The target is a plasmid stabilization system protein.

Target sequence: MDRYTVNTPQTIFDQIKSIKNYIQDVLLSPDAALKTSQLLLEGIKSLQTFPERGFDADEKVGRQISKQYKTFGIVIANRKYLLFYNINTEDKIVNVTHLLPVKSDYAKLFL

Starting nanobody, numbered sequentially rather than by an antibody scheme: DVQLVESGGGLVHPGGSLRLSCAASGRTSSISVMGWFRQAPGKDREFVAAISWRGGSAYYADSVQGRFTISRDNDKNSVYLQMNSLKPEDTAVYYCAALEYGSAPDRADEYEYWGRGTQVTVSS

In silico complex, binder last:
């Protein structure tokens, strides 16, 4: 079974921290904040195996996200978030590109 | 509205082989993964194998790795499970399943569509 290197930009980790802090400090739910951040990190790590399982993200959002790469997506963290990525099969690298709430305004996000 | 119909089950001796088929119909264009699960009497459904619908990559449970092969035929909207070196512990009802928007292809609760199952019995 092939194992991929998951390349995750710092901006994605910053988003996870912001999500955690919002749940913890604004929603006053520290146990849920910790669980959500763990599930987000586990979702990213899961792309080490079988990353081709992802759905066609362009079809999901209704437009071409990248001119250069096919964008895949998975639903993570109790189906509340989308994780978008591309795959370099030759080098066995997954490049994470977006972390989005499932309830997002896709038309505005990809202009 | 995806319908899944399994076939190819039967009785076979230990060490034998069997090929299962799953025909998909309906709105198949939205499927991202097809999978096989199995359920022995008194047990929960257990993951067997999955295949990415468009790319053809395969993912196997450890217990069947090297003995089972999943494949697809997109012209027939079908997925196959070639089962070799069968053991009595492979005895189960085998279910075909389809997943549109999931993350964990080895978890039964991620799959939206299920077939009725086909019995596989491995016995002397």
């Amino acid at each position: 079974m092939d194992r991929y290197t998951v390349n995750t930009p710092q901006t994605i980790f910053d988003q996870i921290k912001s999500i955690k802090n919002y749940i913890q400090d604004v929603l006053l739910s520290p146990d849920a904040a910790l669980k959500t951040s763990q599930l987000l990190l586990e979702g990213i790590k899961s792309l080490q195996t079988f990353p081709e399982r992802g759905f066609d993200a362009d079809e999901k959002v209704g437009r071409q996200i990248s001119k250069q790469y096919k964008t895949f997506g998975i639903v993570i963290a109790n189906r509340k978030y989308l994780l978008f990525y591309n795959i370099n099969t030759e080098d066995k690298i997954v490049n994470v590109t977006h972390l989005l709430p499932v309830k997002s305004d896709y038309a505005k996000l990809f202009l | 509205d995806v319908q899944l119909v399994e076939s190819g089950g039967g009785l076979v001796h230990p060490g034998g082989s069997l090929r299962l088929s799953c025909a998909a119909s309906g709105r198949t264009s939205s499927i991202s993964v097809m999978g096989w699960f199995r359920q022995a009497p008194g047990k929960d459904r257990e993951f067997v194998a999955a295949i990415s619908w468009r790319g053809g990559s395969a993912y196997y449970a450890d217990s069947v790795q090297g003995r089972f092969t999943i494949s697809r035929d997109n012209d027939k909207n079908s997925v196959y499970l070639q089962m070799n070196s069968l053991k009595p512990e492979d005895t189960a009802v085998y279910y075909c399943a389809a997943l549109e928007y999931g993350s964990a292809p080895d978890r039964a609760d991620e799959y939206e569509y299920w077939g009725r199952g086909t019995q596989v019995t491995v016995s002397s």

All structures and binding effects here are computed predictions, not measurements.

The first design puts S29F in the binder's CDR1, where the serine has no regular contact with the target. The mutation is predicted to be strongly unfavorable, so the starting nanobody stays the parent. The variant cannot be placed on the target with confidence, which leaves no contacts to explain the loss.

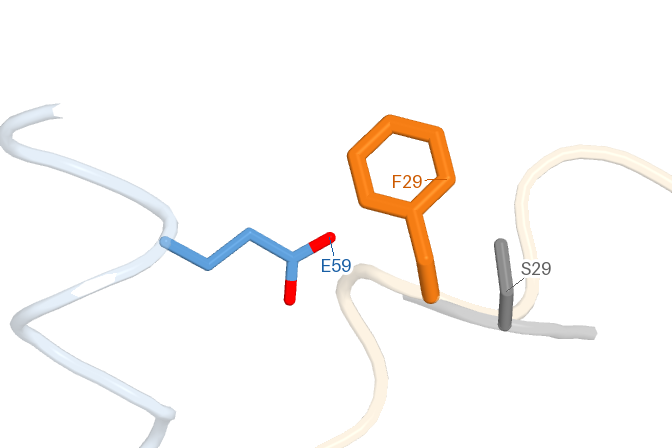
S29F near target E59, with the old side chain in gray, the new one in orange and target residues in blue. These views use one predicted model apiece and draw its polar contacts as dashes; the text counts only contacts that most of the models share.

S57R replaces a CDR2 serine that rests against target E52. The substitution sharply reduces predicted affinity and is dropped. No reliable complex emerges. Arginine beside glutamate suggests a salt bridge on paper, but it may be too long for a spot where serine already reaches the target.

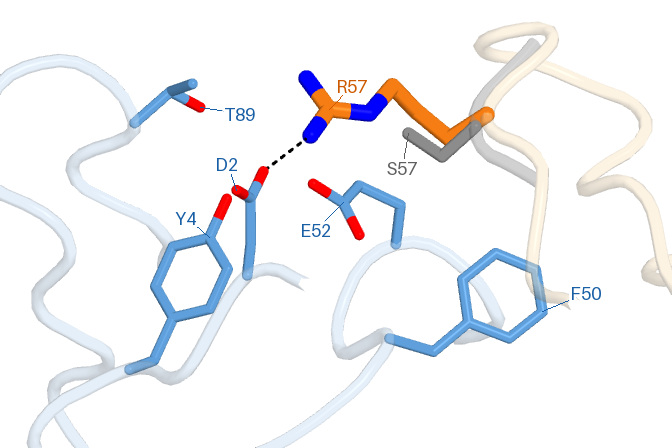
S57R with target D2, Y4, F50, E52 and T89.

L99D puts an acid in CDR3, in place of a leucine with no lasting target contact. The predicted effect on binding is large and positive, and this design becomes the parent. D99 doesn't engage the target either, but other contacts shift. Binder Y59 picks up target T49, while binder Y101 leaves target F55 and R79 to lie against V75, with a hydrogen bond between their backbones. Binder S103 loses its backbone hydrogen bond to target R53. The benefit is probably indirect, through the way CDR3 sits.

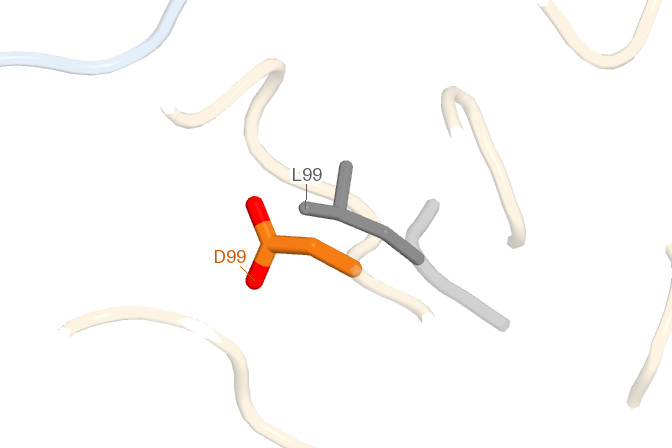
L99D, with no target residue close enough to draw.

A58T alters a CDR2 alanine that only grazes target F50. It has essentially no predicted effect, and the parent keeps alanine. Threonine makes the same marginal contact, so its extra bulk and hydroxyl seem to go unused.

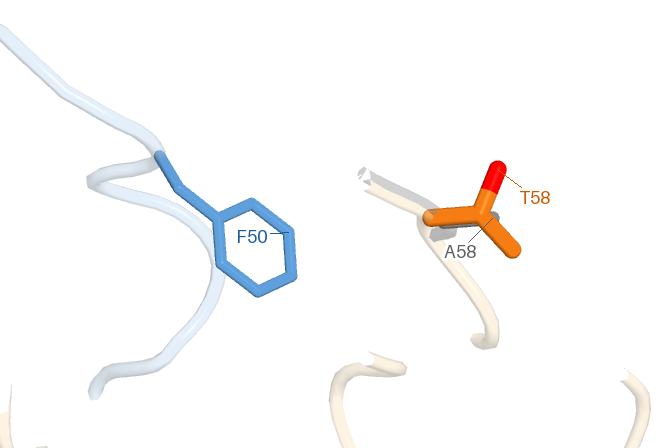
A58T beside target F50.

D106L removes a CDR3 aspartate that makes no consistent contact with the target. The substitution reduces predicted affinity and is not kept. Leucine brushes target T49, binder S103 gains hydrogen bonds to target R53 and V75, and binder P105 gains packing against R53. Those additions don't explain the decline.

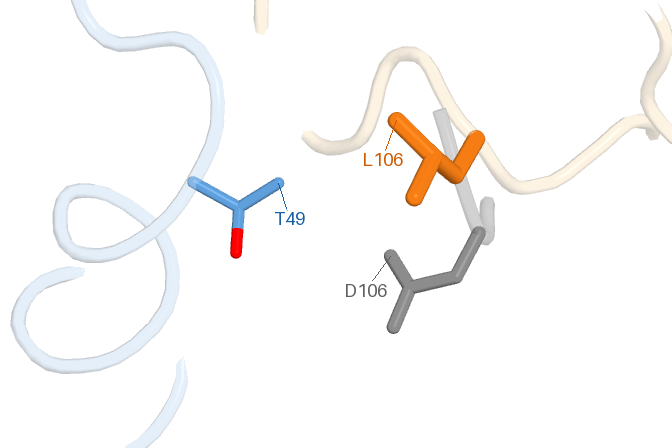
D106L near target T49.

V33I adds a carbon to a CDR1 valine that leans on target R53. The modelled effect on binding is negative, so valine stays. Isoleucine contacts target F50 instead of R53, and binder A50 loses its own packing against that ring. In this parent, the larger side chain seems to trade away useful contacts.

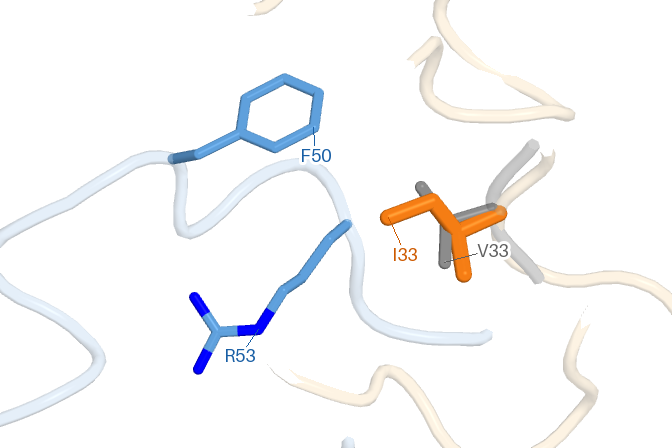
V33I with target F50 and R53.

V33L swaps the same valine, still against target R53, for a side chain that branches farther from the backbone. The prediction is unfavorable, and the parent is unchanged. Leucine reaches both F50 and R53 on the target, but binder A50 comes off F50 and binder S32 loses a hydrogen bond to the R53 backbone. The cost to its neighbors may outweigh the added reach here.

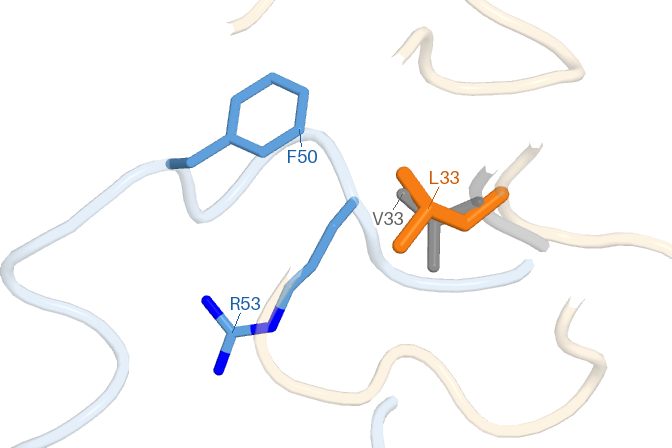
V33L with target F50 and R53.

G102P replaces a CDR3 glycine whose backbone hydrogen-bonds to target R53. The substitution enhances predicted affinity and joins L99D in the parent. Proline nestles against target R53 and F55 and takes over the backbone pairing with V75 from binder Y101, which now lies against target F55 and K60. Binder V33 gains target F50, although binder S32 loses its hydrogen bond to R53. Proline plausibly stiffens the loop while supplying nonpolar surface that glycine lacks.

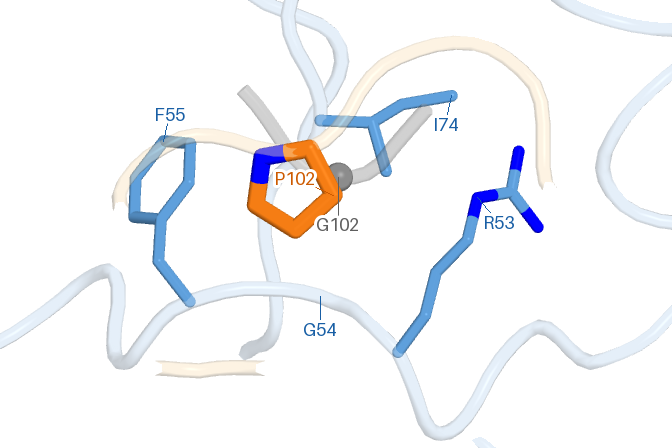
G102P with target R53, G54, F55 and I74.

P105Y changes a CDR3 proline that sits against target F50 and R53. The computed effect on binding is about neutral, so proline stays. Tyrosine keeps both partners and adds packing and a hydrogen bond to target T49, while binder P102 picks up target G54. Losing proline's rigidity may offset these gains.

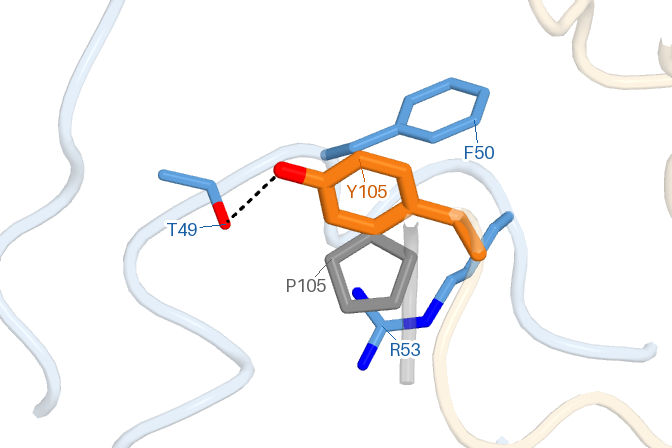
P105Y with target T49, F50 and R53.

Y101N shrinks the CDR3 tyrosine that contacts target F55 and K60 and makes a backbone hydrogen bond to R79. It is predicted to be highly unfavorable and is discarded. The variant has no dependable bound arrangement. Asparagine could in principle keep the backbone bond, so the likelier problem is losing the broad ring that covers the phenylalanine and the lysine's aliphatic stem.

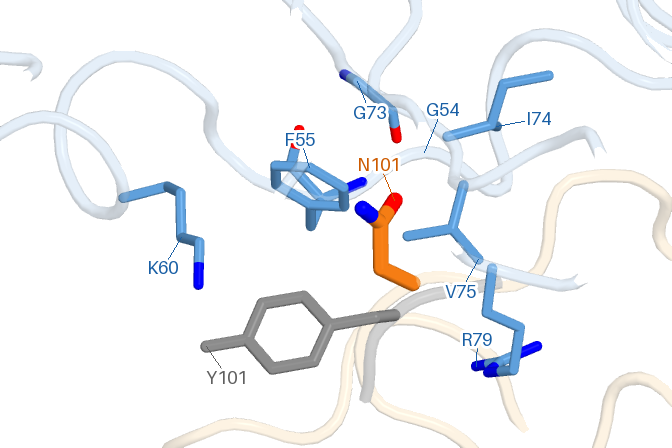
Y101N laid onto the parent's pose, with target residues including F55, K60, V75 and R79.

S32A takes the hydroxyl off a CDR1 serine that touches target F55. The substitution greatly reduces predicted affinity, so serine stays. Even this small change leaves the binding mode uncertain. The hydroxyl may support local polar interactions, though the F55 contact alone doesn't show that.

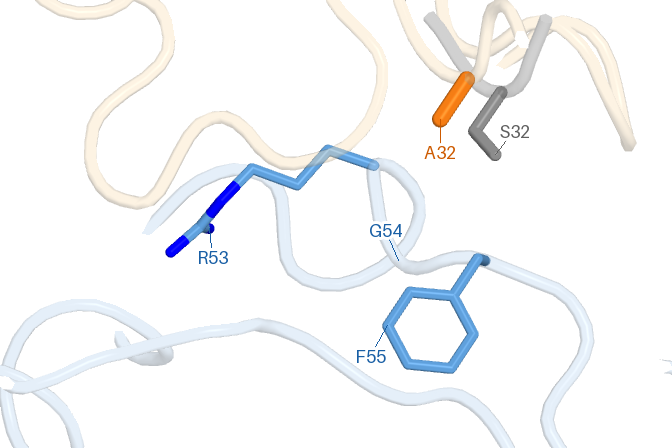
S32A with target R53, G54 and F55.

S32M replaces that serine beside target F55 with a long, flexible, nonpolar residue. The predicted effect on binding is strongly negative, and it is dropped too. Again there is no convincing complex. With both a smaller and a larger nonpolar residue faring badly, the position probably depends on serine's mix of compactness and polarity.

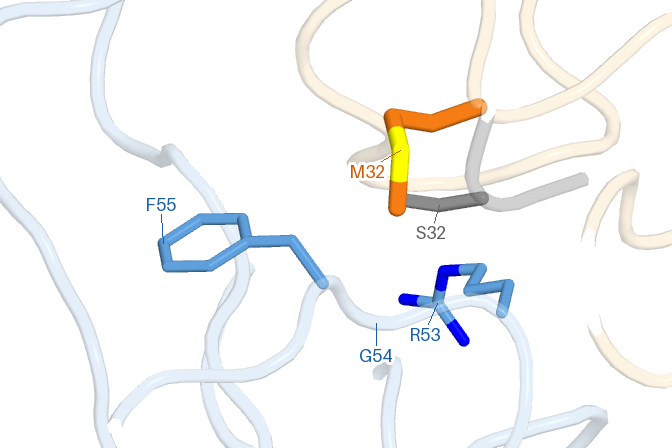
S32M with target R53, G54 and F55.

P102H exchanges the CDR3 proline that meets target R53 and F55 and pairs with the V75 backbone. The prediction is very unfavorable, and the parent keeps proline. No well-defined pose results. Histidine is bulkier, more polar and less constrained, so it likely gives up both the fit and the loop shape.

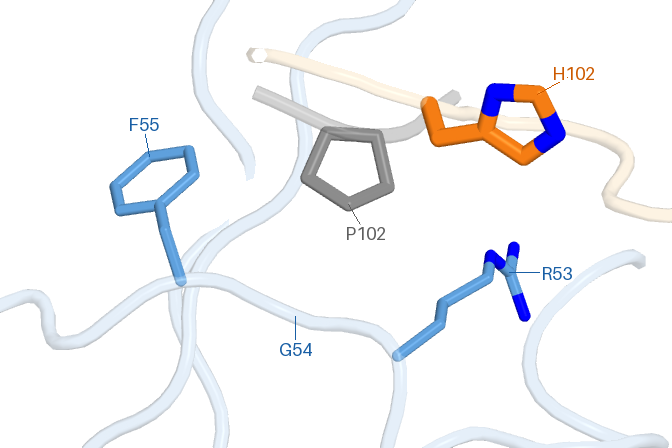
P102H with target R53, G54 and F55.

V33L now goes into the parent carrying G102P, where the valine touches both target F50 and R53. The substitution enhances predicted affinity and is carried forward. Leucine holds both partners, while binder A50 and S52 lose their packing against F50. In CDR3, E100 gains packing and a salt bridge with target K60. The same mutation hurt before G102P, the only difference between the two parents, so the proline may set up a geometry that accommodates leucine.

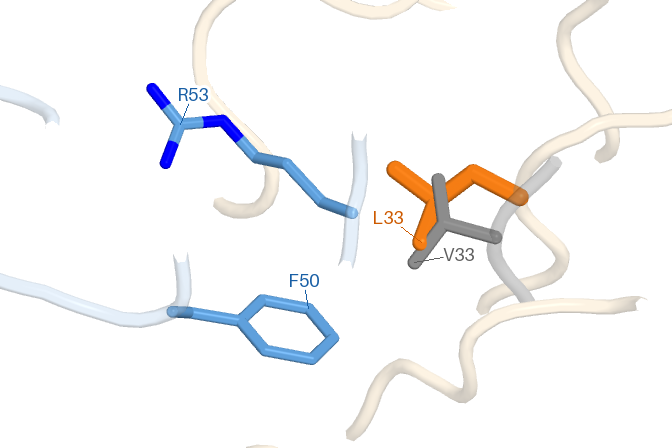
V33L in the G102P background, with target F50 and R53.

A50Y enlarges a CDR2 alanine that now only skims target F50. The computed effect on binding is severely negative, so alanine stays. The nanobody no longer settles into a credible pose. Aromatic stacking is conceivable, but binder L33, Y59 and P105 already surround that phenylalanine, and there is probably no room for another ring.

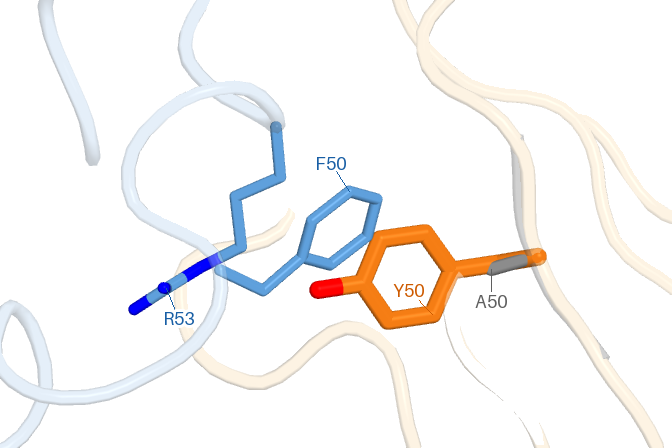
A50Y laid onto the parent's pose, with target F50 and R53.

D106L is tried on the current parent, where the CDR3 aspartate still has no stable target partner. It is predicted to be unfavorable and is left out. Leucine finds no partner either. Binder A50 regains target F50 and binder E110 gains a backbone hydrogen bond to target R79, while binder E100 loses its packing against target K60. A loss in both backgrounds suggests that aspartate helps the loop's shape or solvation.

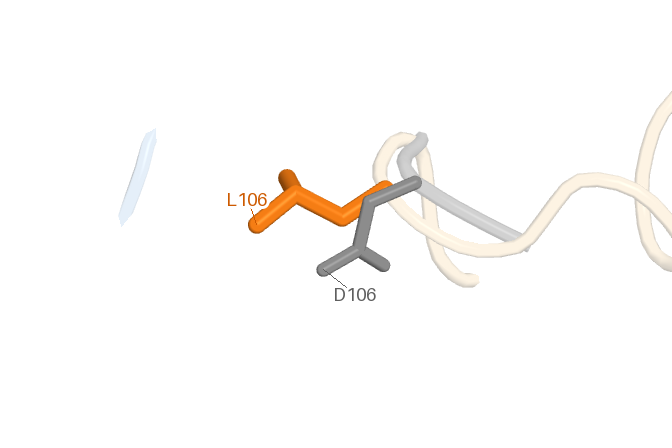
D106L, with no target residue close enough to draw.

S29F also returns, replacing a CDR1 serine that still has no regular target contact. The substitution is roughly neutral for predicted affinity, and the parent keeps serine. Phenylalanine doesn't engage the target. Given its heavy cost in the starting nanobody, the present interface may simply be more tolerant of changes nearby.

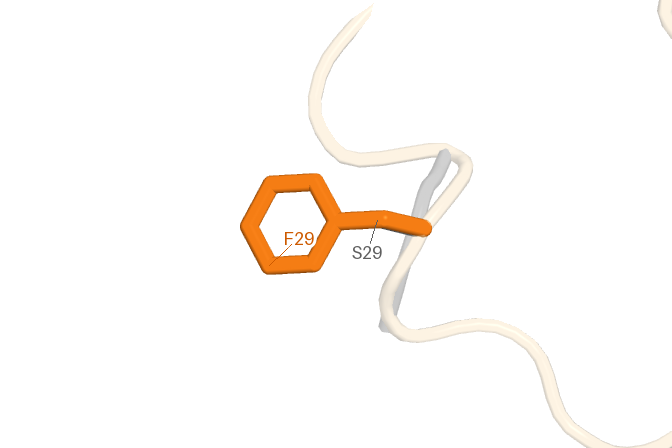
S29F, with no target residue close enough to draw.

L33D puts an acid in place of the CDR1 leucine that spans target F50 and R53. The predicted effect on binding is negative, so leucine stays. Aspartate touches R53 without forming a salt bridge and loses F50. Binder A50 and S52 return to that ring and P102 gains target G54, but binder R54 loses its salt bridge to target E59, and binder E100 its packing against target K60. Nonpolar coverage seems to matter more here than matching the arginine's charge.

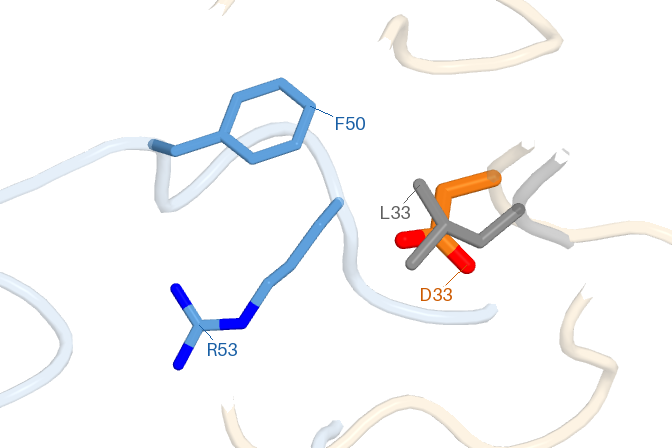
L33D with target F50 and R53.

The best design overall carries V33L, L99D and G102P. It has a confidently modelled interface and is predicted to bind far better than the starting nanobody.

Final sequence: DVQLVESGGGLVHPGGSLRLSCAASGRTSSISLMGWFRQAPGKDREFVAAISWRGGSAYYADSVQGRFTISRDNDKNSVYLQMNSLKPEDTAVYYCAADEYPSAPDRADEYEYWGRGTQVTVSS

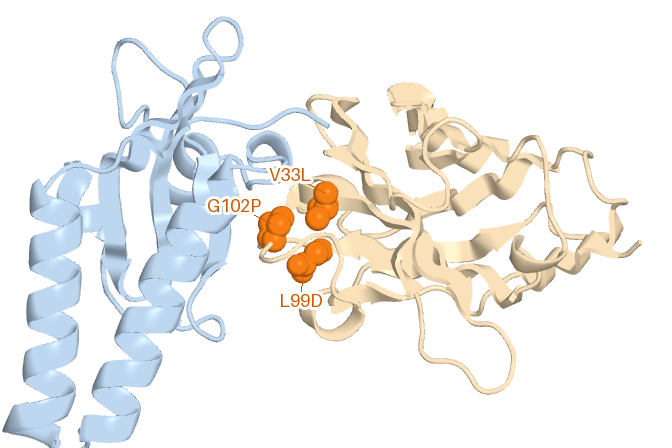
The final complex, with the target in pale blue, the binder in pale orange and the side chains that differ from the start as orange spheres.

The predictions favor a binder that covers target F50, R53 and F55 with closely fitting, largely nonpolar side chains. On the binder, that means proline at 102, tyrosine at 101 and, once P102 is present, leucine at 33. Y59 and P105 complete the packing around target F50, with tyrosine tolerated at 105. Around this core, binder P102 and S103 hydrogen-bond to the backbone of target V75, and binder R54, E100 and E110 form salt bridges with target E59, K60 and R79, respectively. Aspartate is favored over leucine at binder positions 99 and 106, even without direct contact.

The predictions also favor keeping binder S32, A50 and S57 as they are. They argue against adding bulk at those positions, removing the S32 hydroxyl or the Y101 ring, and placing a charge at 33 or 57 just because the opposite charge is nearby. A mutation's predicted effect can change with the parent, so a rejected one can be worth retesting after CDR3 changes.